# Nanobody variants against fatty acid binding protein 5

Target, fatty acid binding protein 5: MANADAFLGKWSLISSEGFEDYMKELGVGMAMRKMGNMAKPDVIITKNDDTFTVKTESTFKTSAFSFKLNEKFDENTIDGRKTQTLITLDDNNVLTQVQQWDGKETTITRKIEDGKLIVECVLNGVKCTRVYQKV

Starting nanobody (VHH): QWQLVESGGGLVQAGGSLRLSCTASGRLFSYDIDGWYRQTAGNEREWVAFINKKNMTVYADSVKGRFTISRDNAKNTVYLQMNSLKPEDTAVYYCARYRFTKSGGNEYEYWGQGTPVTVSS

A model of the two together, with the target as the first chain:
């Protein structure tokens, strides 16, 4: 049985691989990529009833979005895209966020391994892995 | 409209220091990032450093620990303090300003004319 409560809490970034290349594939300009790649954000995940909120905080940028599982919504992404987004939770407790815009699609997966939040982003075969620890 | 004007370049011995300045003149327009780049003949411009309005800084690996970017908002000026200079630092140095669009992804870029730096051995 899938249970999203394991994602709730405050998570601090401890490692990042491939993020600058992923941002480049998204079309993010070099100034924003260099600044974004140096940021060490906290991610705060909360739930009220069936509505989740994911807040990303750093000295560079702060953003938030809210969603219900299995319900499409309009997302204003931290990098400035407007996407149609769907977030689902599978039987292996993997949250999958699919963002669609301009005929393009990127997939962001979140899972808990050994008490760490593993976030993987993929666009056009370009992969980024960011790992967070609970604070 | 406004211009970016670099100054402070020149000839310096290896191991020496220079401070580059980049002053914006004219009417102030919104921007997000100040930066420095450098260029040697026959090559693309190489990124050196960025600073944002909250004084978050990032540096290219080749200059970390030797170069410092800073701002003086009252003078509308960005500095690049260059210490422990090496012959490899010889280049024309350009300052830049960036403004991000509301939708993100695209940047408006404003460039200075460049100031030459020569580091002799």
């Amino acid at each position: 049985m899938a249970n999203a409560d394991a994602f709730l809490g405050k998570w601090s970034l401890i490692s990042s691989e491939g993020f600058e290349d992923y941002m480049k594939e998204l079309g993010v300009g070099m100034a924003m990529r260099k600044m974004g790649n140096m940021a060490k954000p906290d991610v705060i995940i909360t739930k009220n009833d069936d509505t989740f909120t994911v807040k990303t905080e750093s000295t560079f940028k702060t953003s938030a979005f809210s969603f219900k599982l299995n319900e499409k919504f309009d997302e204003n992404t931290i990098d400035g895209r407007k996407t149609q987004t769907l977030i689902t939770l599978d039987d292996n407790n993997v949250l999958t966020q699919v963002q669609q815009w301009d005929g393009k699609e990127t997939t962001i997966t979140r899972k808990i391994e050994d008490g760490k939040l593993i976030v993987e982003c993929v666009l056009n075969g370009v992969k980024c892995t960011r790992v967070y620890q609970k604070v | 409209q406004w211009q970016l004007v670099e100054s402070g370049g020149g000839l310096v011995q290896a191991g020496g220091s220079l401070r580059l300045s980049c002053t914006a003149s004219g009417r102030l327009f919104s921007y997000d990032i100040d930066g420095w780049y450098r260029q040697t003949a026959g090559n693309e411009r190489e990124w050196v450093a960025f600073i944002n309005k909250k004084n978050m800084t990032v540096y290219a690996d080749s200059v970390k620990g030797r170069f410092t970017i800073s701002r003086d908002n009252a003078k509308n000026t960005v500095y690049l303090q260059m210490n422990s200079l090496k012959p490899e630092d010889t280049a024309v140095y350009y300052c830049a300003r960036y403004r991000f669009t509301k939708s993100g992804g695209n940047e408006y870029e404003y460039w200075g004319q460049g100031t030459p730096v020569t580091v002799s051995s």

The site centres on a methionine-rich helical stretch of the target: M30, A31, M32, K34, M35 and M38, flanked by loop residues G29, A39 and F60. The binder meets it with all three CDRs and framework residues Y37 and W47. Numbering is sequential along each chain and follows no antibody scheme. All structures and outcomes here are computed predictions, untested by experiment.

Variant 1. Y98H replaces a CDR3 tyrosine resting on target A31. With this change, the binder is predicted to bind more strongly, and H98 is kept. Histidine still meets A31, while binder Y37 and E107 lose contacts, so the contacts do not explain the gain.

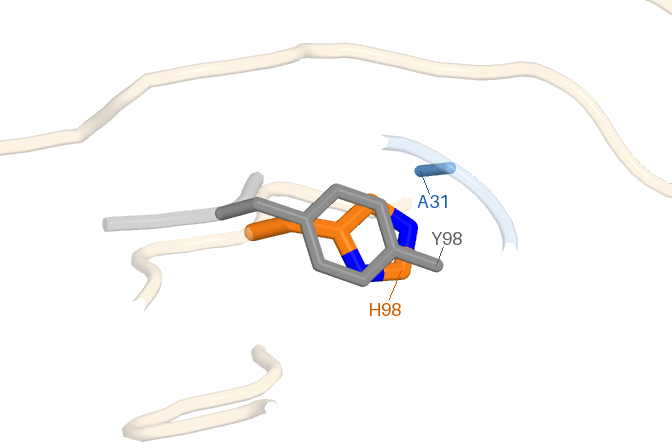
Y98H beside target A31, with the old side chain gray, the new one orange and target residues blue. Each close-up shows one of several predicted models, with close polar atoms joined by dashes; the text counts only contacts that most of the models share.

Variant 2. F50Y/M56V/F100W/S103H spans CDR2 and CDR3. F50 lies against target A31 and K34, M56 against M35, M38, A39 and F60, and F100 against M32; S103 grazes G80 and R81. In silico, affinity declines relative to the best design so far. The pose shifts: Y50 hydrogen-bonds to the target backbone at A31 and M35, W100 spreads to M35 and K61, and V56 reaches only T59. Losing methionine's broad coverage may contribute, though no change is isolated.

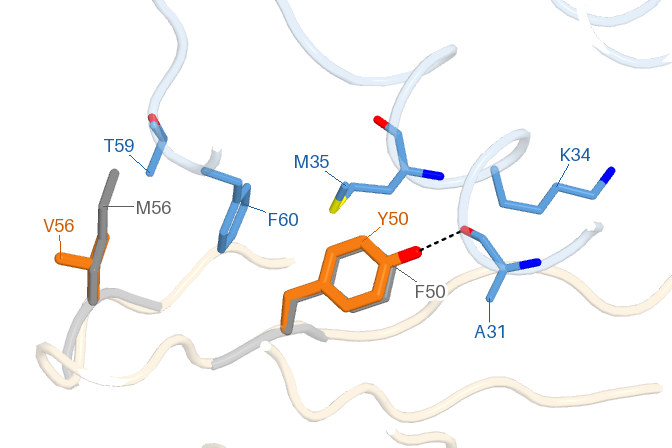
F50Y/M56V near target A31, K34, M35, T59 and F60, with the old binder overlaid on the new pose.

Variant 3. G104L adds a side chain where CDR3 skims target G27 and D79. Carrying it, the binder is about unchanged in predicted binding, and glycine stays. The leucine only brushes target G80, probably burying little surface.

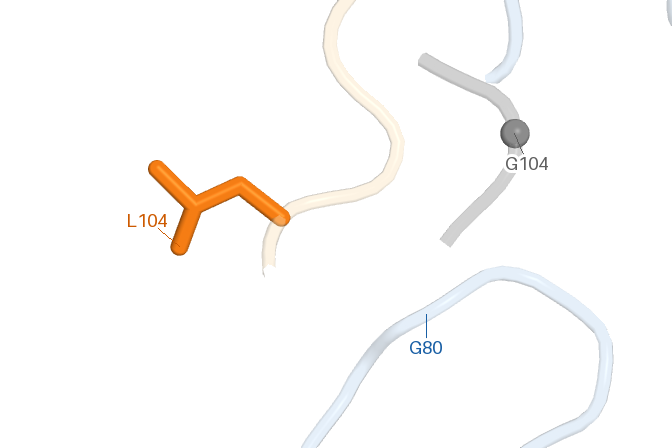
G104L near target G80, with the old binder overlaid on the new pose.

Variant 4. S103I replaces the CDR3 serine at the edge of target G80 and R81. It is modelled as a neutral change and is not kept. Isoleucine makes only glancing contact with G80, and a new contact between binder K54 and target T59 brings no evident benefit.

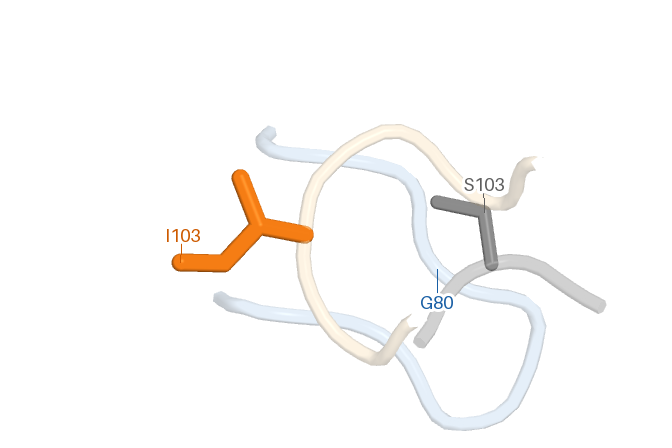
S103I near target G80, with the old binder overlaid on the new pose.

Variant 5. N52W/H98Y/F100K/K102T alters residues touching target M35, A31, M32 and, faintly, G80, respectively. The variant shows far poorer predicted binding. The nanobody docks differently, with W52 on target T59 and F60, Y98 on M32 and M35, and K100 against K61. Bulk at 52 or charge at the nonpolar contact of 100 may disfavor the earlier pose, and the helpful Y98H is also undone.

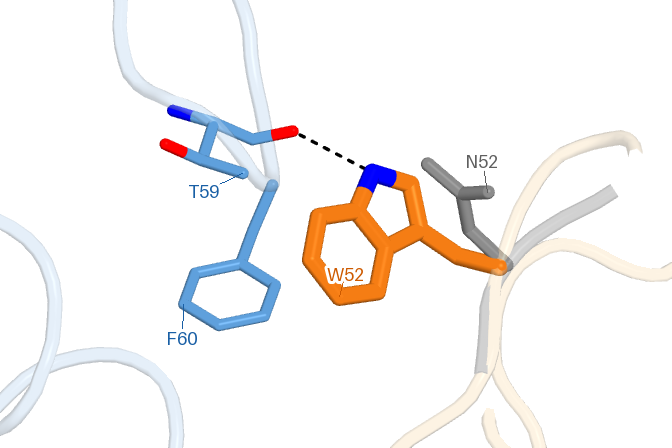
N52W near target T59 and F60, with the old binder overlaid on the new pose.

Variant 6. G104R puts a long, positive side chain on the glycine near target G27 and D79. The binder is expected to bind about as strongly, and the change is set aside. Binder F50 gains target M35, but the arginine merely grazes G80, apparently finding no charged partner.

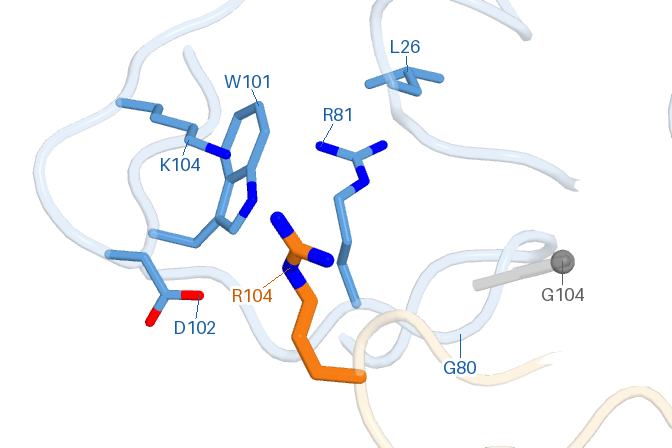
G104R among target L26, G80, R81, W101, D102 and K104, with the old binder overlaid on the new pose.

Variant 7. V58I enlarges a CDR2 valine lying on target K34, M35 and M38. Computed affinity falls below that of the best design so far. Isoleucine keeps the same partners and binder Y37 regains target M30, so the contacts leave the loss unexplained. The extra methyl group may crowd a close fit.

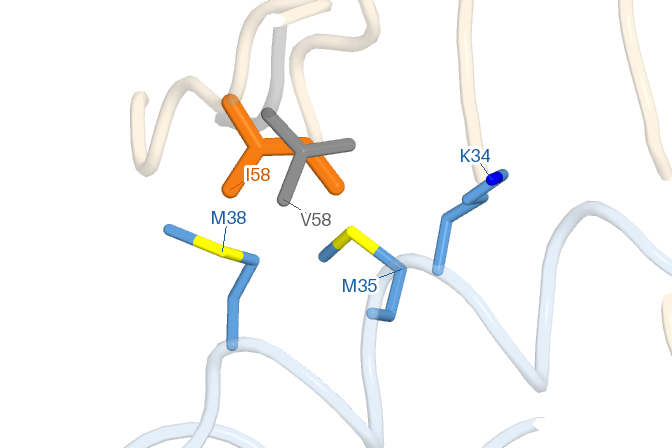
V58I against target K34, M35 and M38.

Variant 8. F50D swaps the CDR2 ring on target A31 and K34 for a short acid. Carrying it, the binder is greatly impaired in predicted binding. No reliable pose emerges. The nearby lysine apparently cannot compensate for lost packing and the cost of burying a charge.

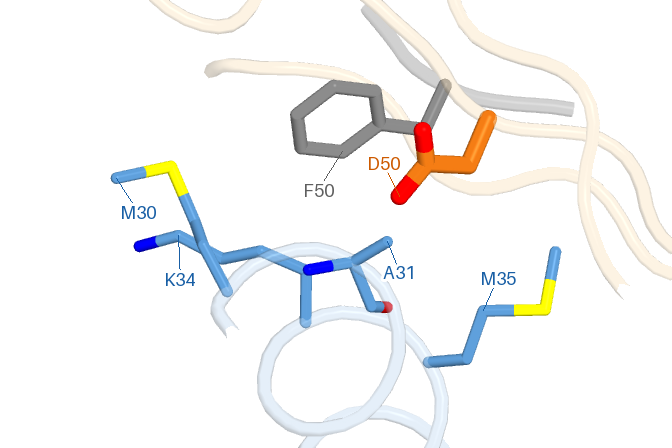
F50D with target M30, A31, K34 and M35.

Variant 9. F50W enlarges the same ring on target A31 and K34. It is a large predicted setback for binding. The binder again cannot be placed with confidence. Since tryptophan is also aromatic, the position probably depends on size and shape as well as nonpolar character.

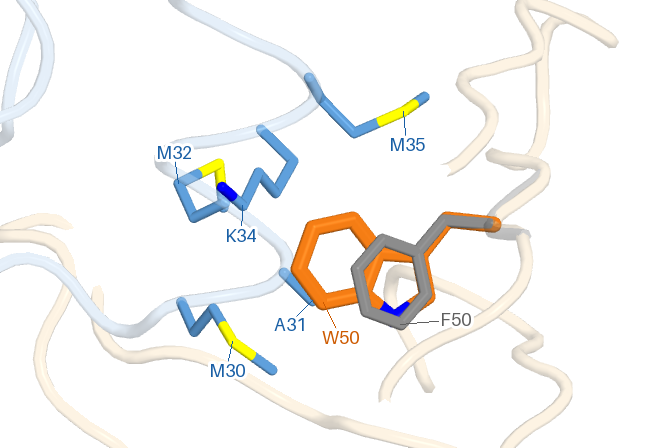
F50W overlaid on the earlier pose, near target M30, A31, M32, K34 and M35.

Variant 10. Y31D changes a CDR1 tyrosine that has no consistent target contact. The variant shows better predicted binding, and D31 joins H98 in the best design so far. Aspartate has no stable partner either. Longer-range attraction to target lysines is possible, but no contact accounts for the gain.

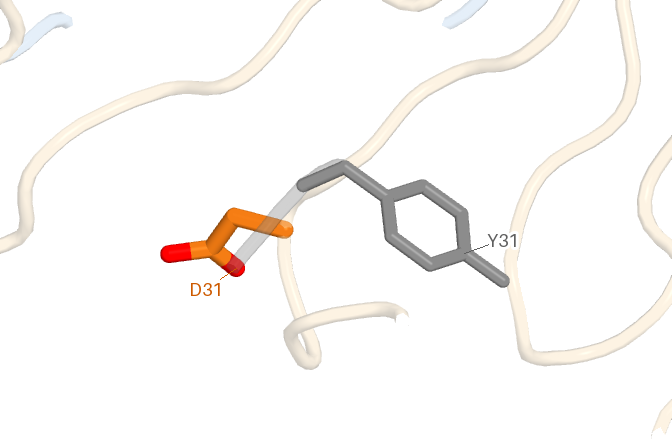
Y31D, with the old binder overlaid on the new pose and no target residue close enough to draw.

Variant 11. I51V/G104Q/G105T/E107L changes peripheral residues: I51 skims target M35, both glycines G80, and E107 G29. So changed, the binder is predicted to bind less strongly. T105 settles on target G80, Q104 brushes K61, I78 and G80, and L107 has no lasting contact. Altered CDR3 shape could be responsible, but the contacts single out no cause.

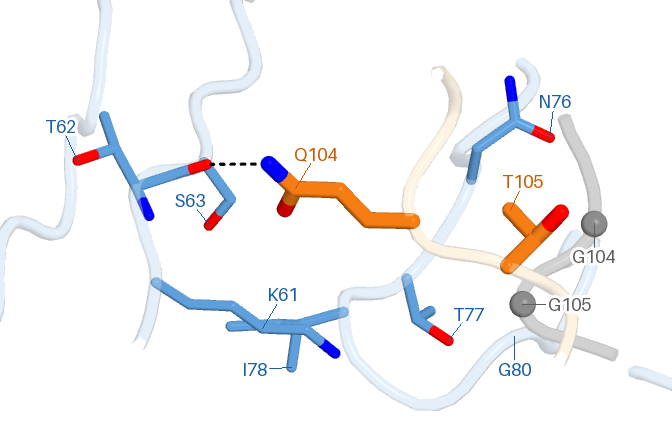
G104Q/G105T near target K61, I78, G80 and their neighbours, with the old binder overlaid on the new pose.

Variant 12. F29L shrinks a CDR1 residue that does not steadily touch the target. In silico, affinity is on par with the best design so far, and F29 stays. Leucine also remains off the interface, which likely explains the tolerance.

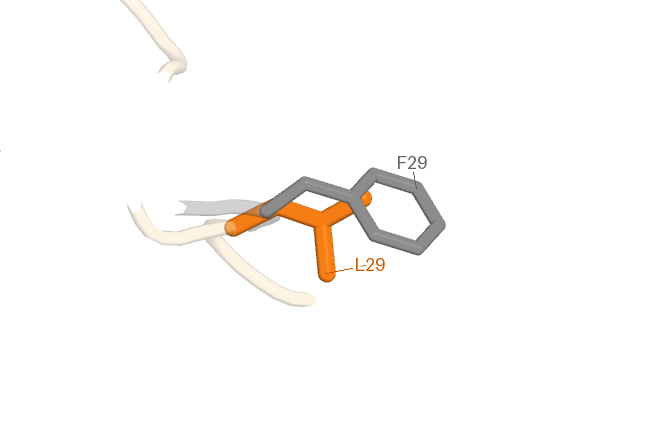
F29L, with no target residue close enough to draw.

Variant 13. F100Y adds a hydroxyl to the CDR3 ring on target M32. The binder is essentially unchanged in modelled binding, and the variant is set aside. Tyrosine keeps the M32 contact, suggesting that the shared ring does the work here.

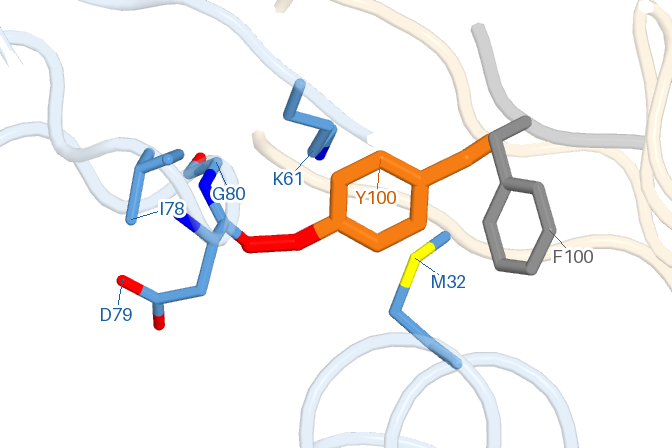
F100Y with target M32, K61, I78, D79 and G80.

Variant 14. K54N/F100Y/G104L/G105L changes the ring on target M32, a CDR2 lysine grazing T59, and the two glycines skimming G80. The set is a predicted improvement for binding, and all four changes carry forward. N54 and Y100 hydrogen-bond to the target backbone at T59 and M32, respectively. L104 lies against target M32, K61 and D79, with a backbone-to-backbone hydrogen bond to D79, while L105 covers G27, V28 and R81. Binder D31 now forms a salt bridge with target K61, F50 reaches M30, and S103 settles on G80. The leucines plausibly seat CDR3 against the loops beside the helix. G104L and F100Y are each neutral alone in variants 3 and 13, so the gain may come from K54N, G105L or the combination.

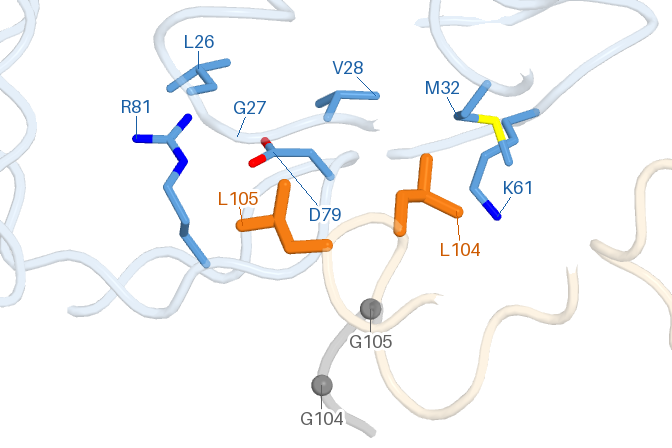
G104L/G105L near target G27, V28, M32, K61, D79 and R81, with the old binder overlaid on the new pose.

Variant 15. F50G/N52D/H98D/E107D removes the ring on target M30, A31 and K34, and puts aspartates at positions touching M35, A31 and, lightly, G29. The variant shows far poorer predicted binding, with no dependable pose. Losing F50 fits variants 8 and 9, though acids facing a largely nonpolar helix may also hurt.

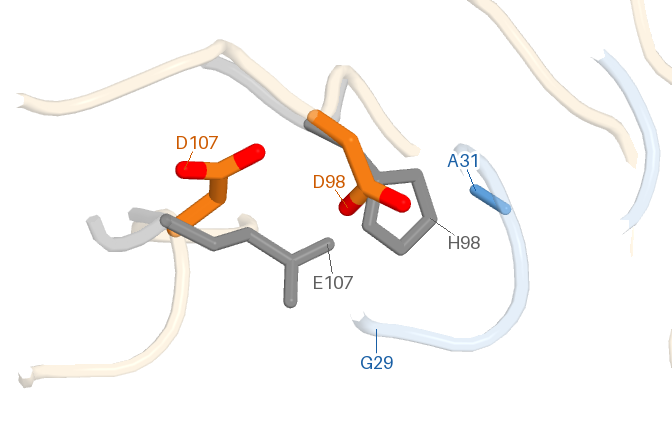
H98D/E107D overlaid on the earlier pose, near target G29 and A31.

Variant 16. I51F/N52Y/N54Q/L105H alters both flanks. I51 skims target M35, N52 rests on it, N54 bonds to the T59 backbone, and L105 covers G27, V28 and R81. The binder is expected to bind less strongly. H105 hydrogen-bonds to target D79 and the L26 backbone, and Y52 adds F60, but Q54 loses T59 and binder V58 leaves K34. Those losses, or the cost of burying a polar histidine, may outweigh the new contacts.

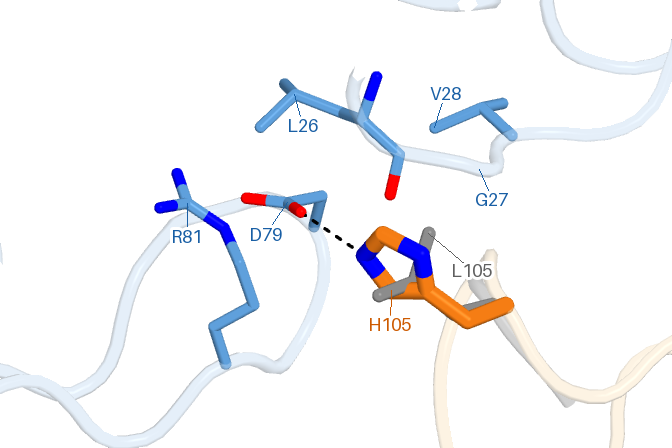
L105H among target L26, G27, V28, D79 and R81.

Variant 17. D31E/I33V/S103D/L105M spans CDR1 and CDR3. D31 pairs with target K61, I33 covers A31, M32 and M35, S103 meets G80, and L105 lies on G27, V28 and R81. Computed affinity drops far below that of the best design so far. The salt bridge disappears, V33 keeps only target A31, D103 scarcely reaches G80, and M105 lies on G27 and G80. Binder L104 also loses its backbone bond to target D79. Several anchors seem to loosen together, so no single change takes the blame.

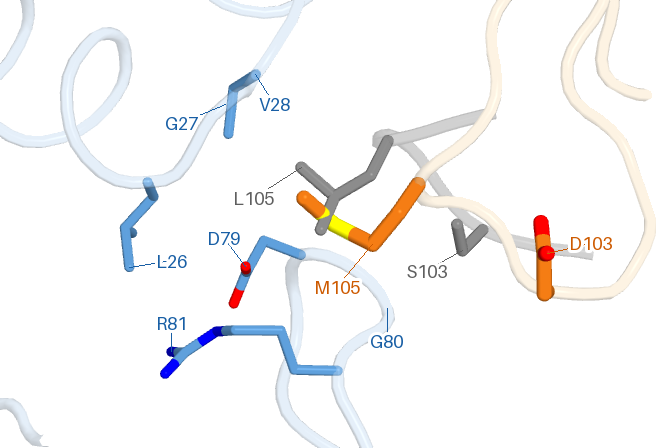
L105M/S103D near target L26, G27, V28, D79, G80 and R81.

The best design overall is variant 14, which carries Y31D/K54N/Y98H/F100Y/G104L/G105L and is predicted to bind far better than the start, with a confidently modelled interface.

Final sequence: QWQLVESGGGLVQAGGSLRLSCTASGRLFSDDIDGWYRQTAGNEREWVAFINKNNMTVYADSVKGRFTISRDNAKNTVYLQMNSLKPEDTAVYYCARHRYTKSLLNEYEYWGQGTPVTVSS

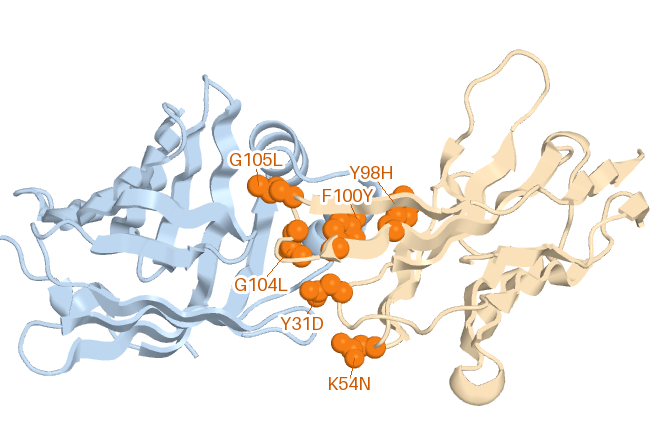
The final complex, with the target pale blue, the binder pale orange and side chains that differ from the start as orange spheres.

The predictions favor a closely fitted, mostly nonpolar surface over the target helix, built from binder I33, Y37, W47, F50, M56 and V58. Single changes support phenylalanine at 50, valine over isoleucine at 58, histidine over tyrosine at 98 and aspartate over tyrosine at 31. Position 100 accepts phenylalanine or tyrosine against target M32.

Around that core, they favor short polar side chains, with D31 facing target K61 and N54 the T59 backbone. Leucines at 104 and 105 cover the target loops around V28 and D79. The support for N54 and the leucines comes only as a group.

The predictions argue most clearly against replacing F50. With less certainty, because these changes come in sets, they also disfavor bulky rings at 52, shorter side chains at 33 and 56, longer ones at 31 and 54, and new charges against the nonpolar face of the helix.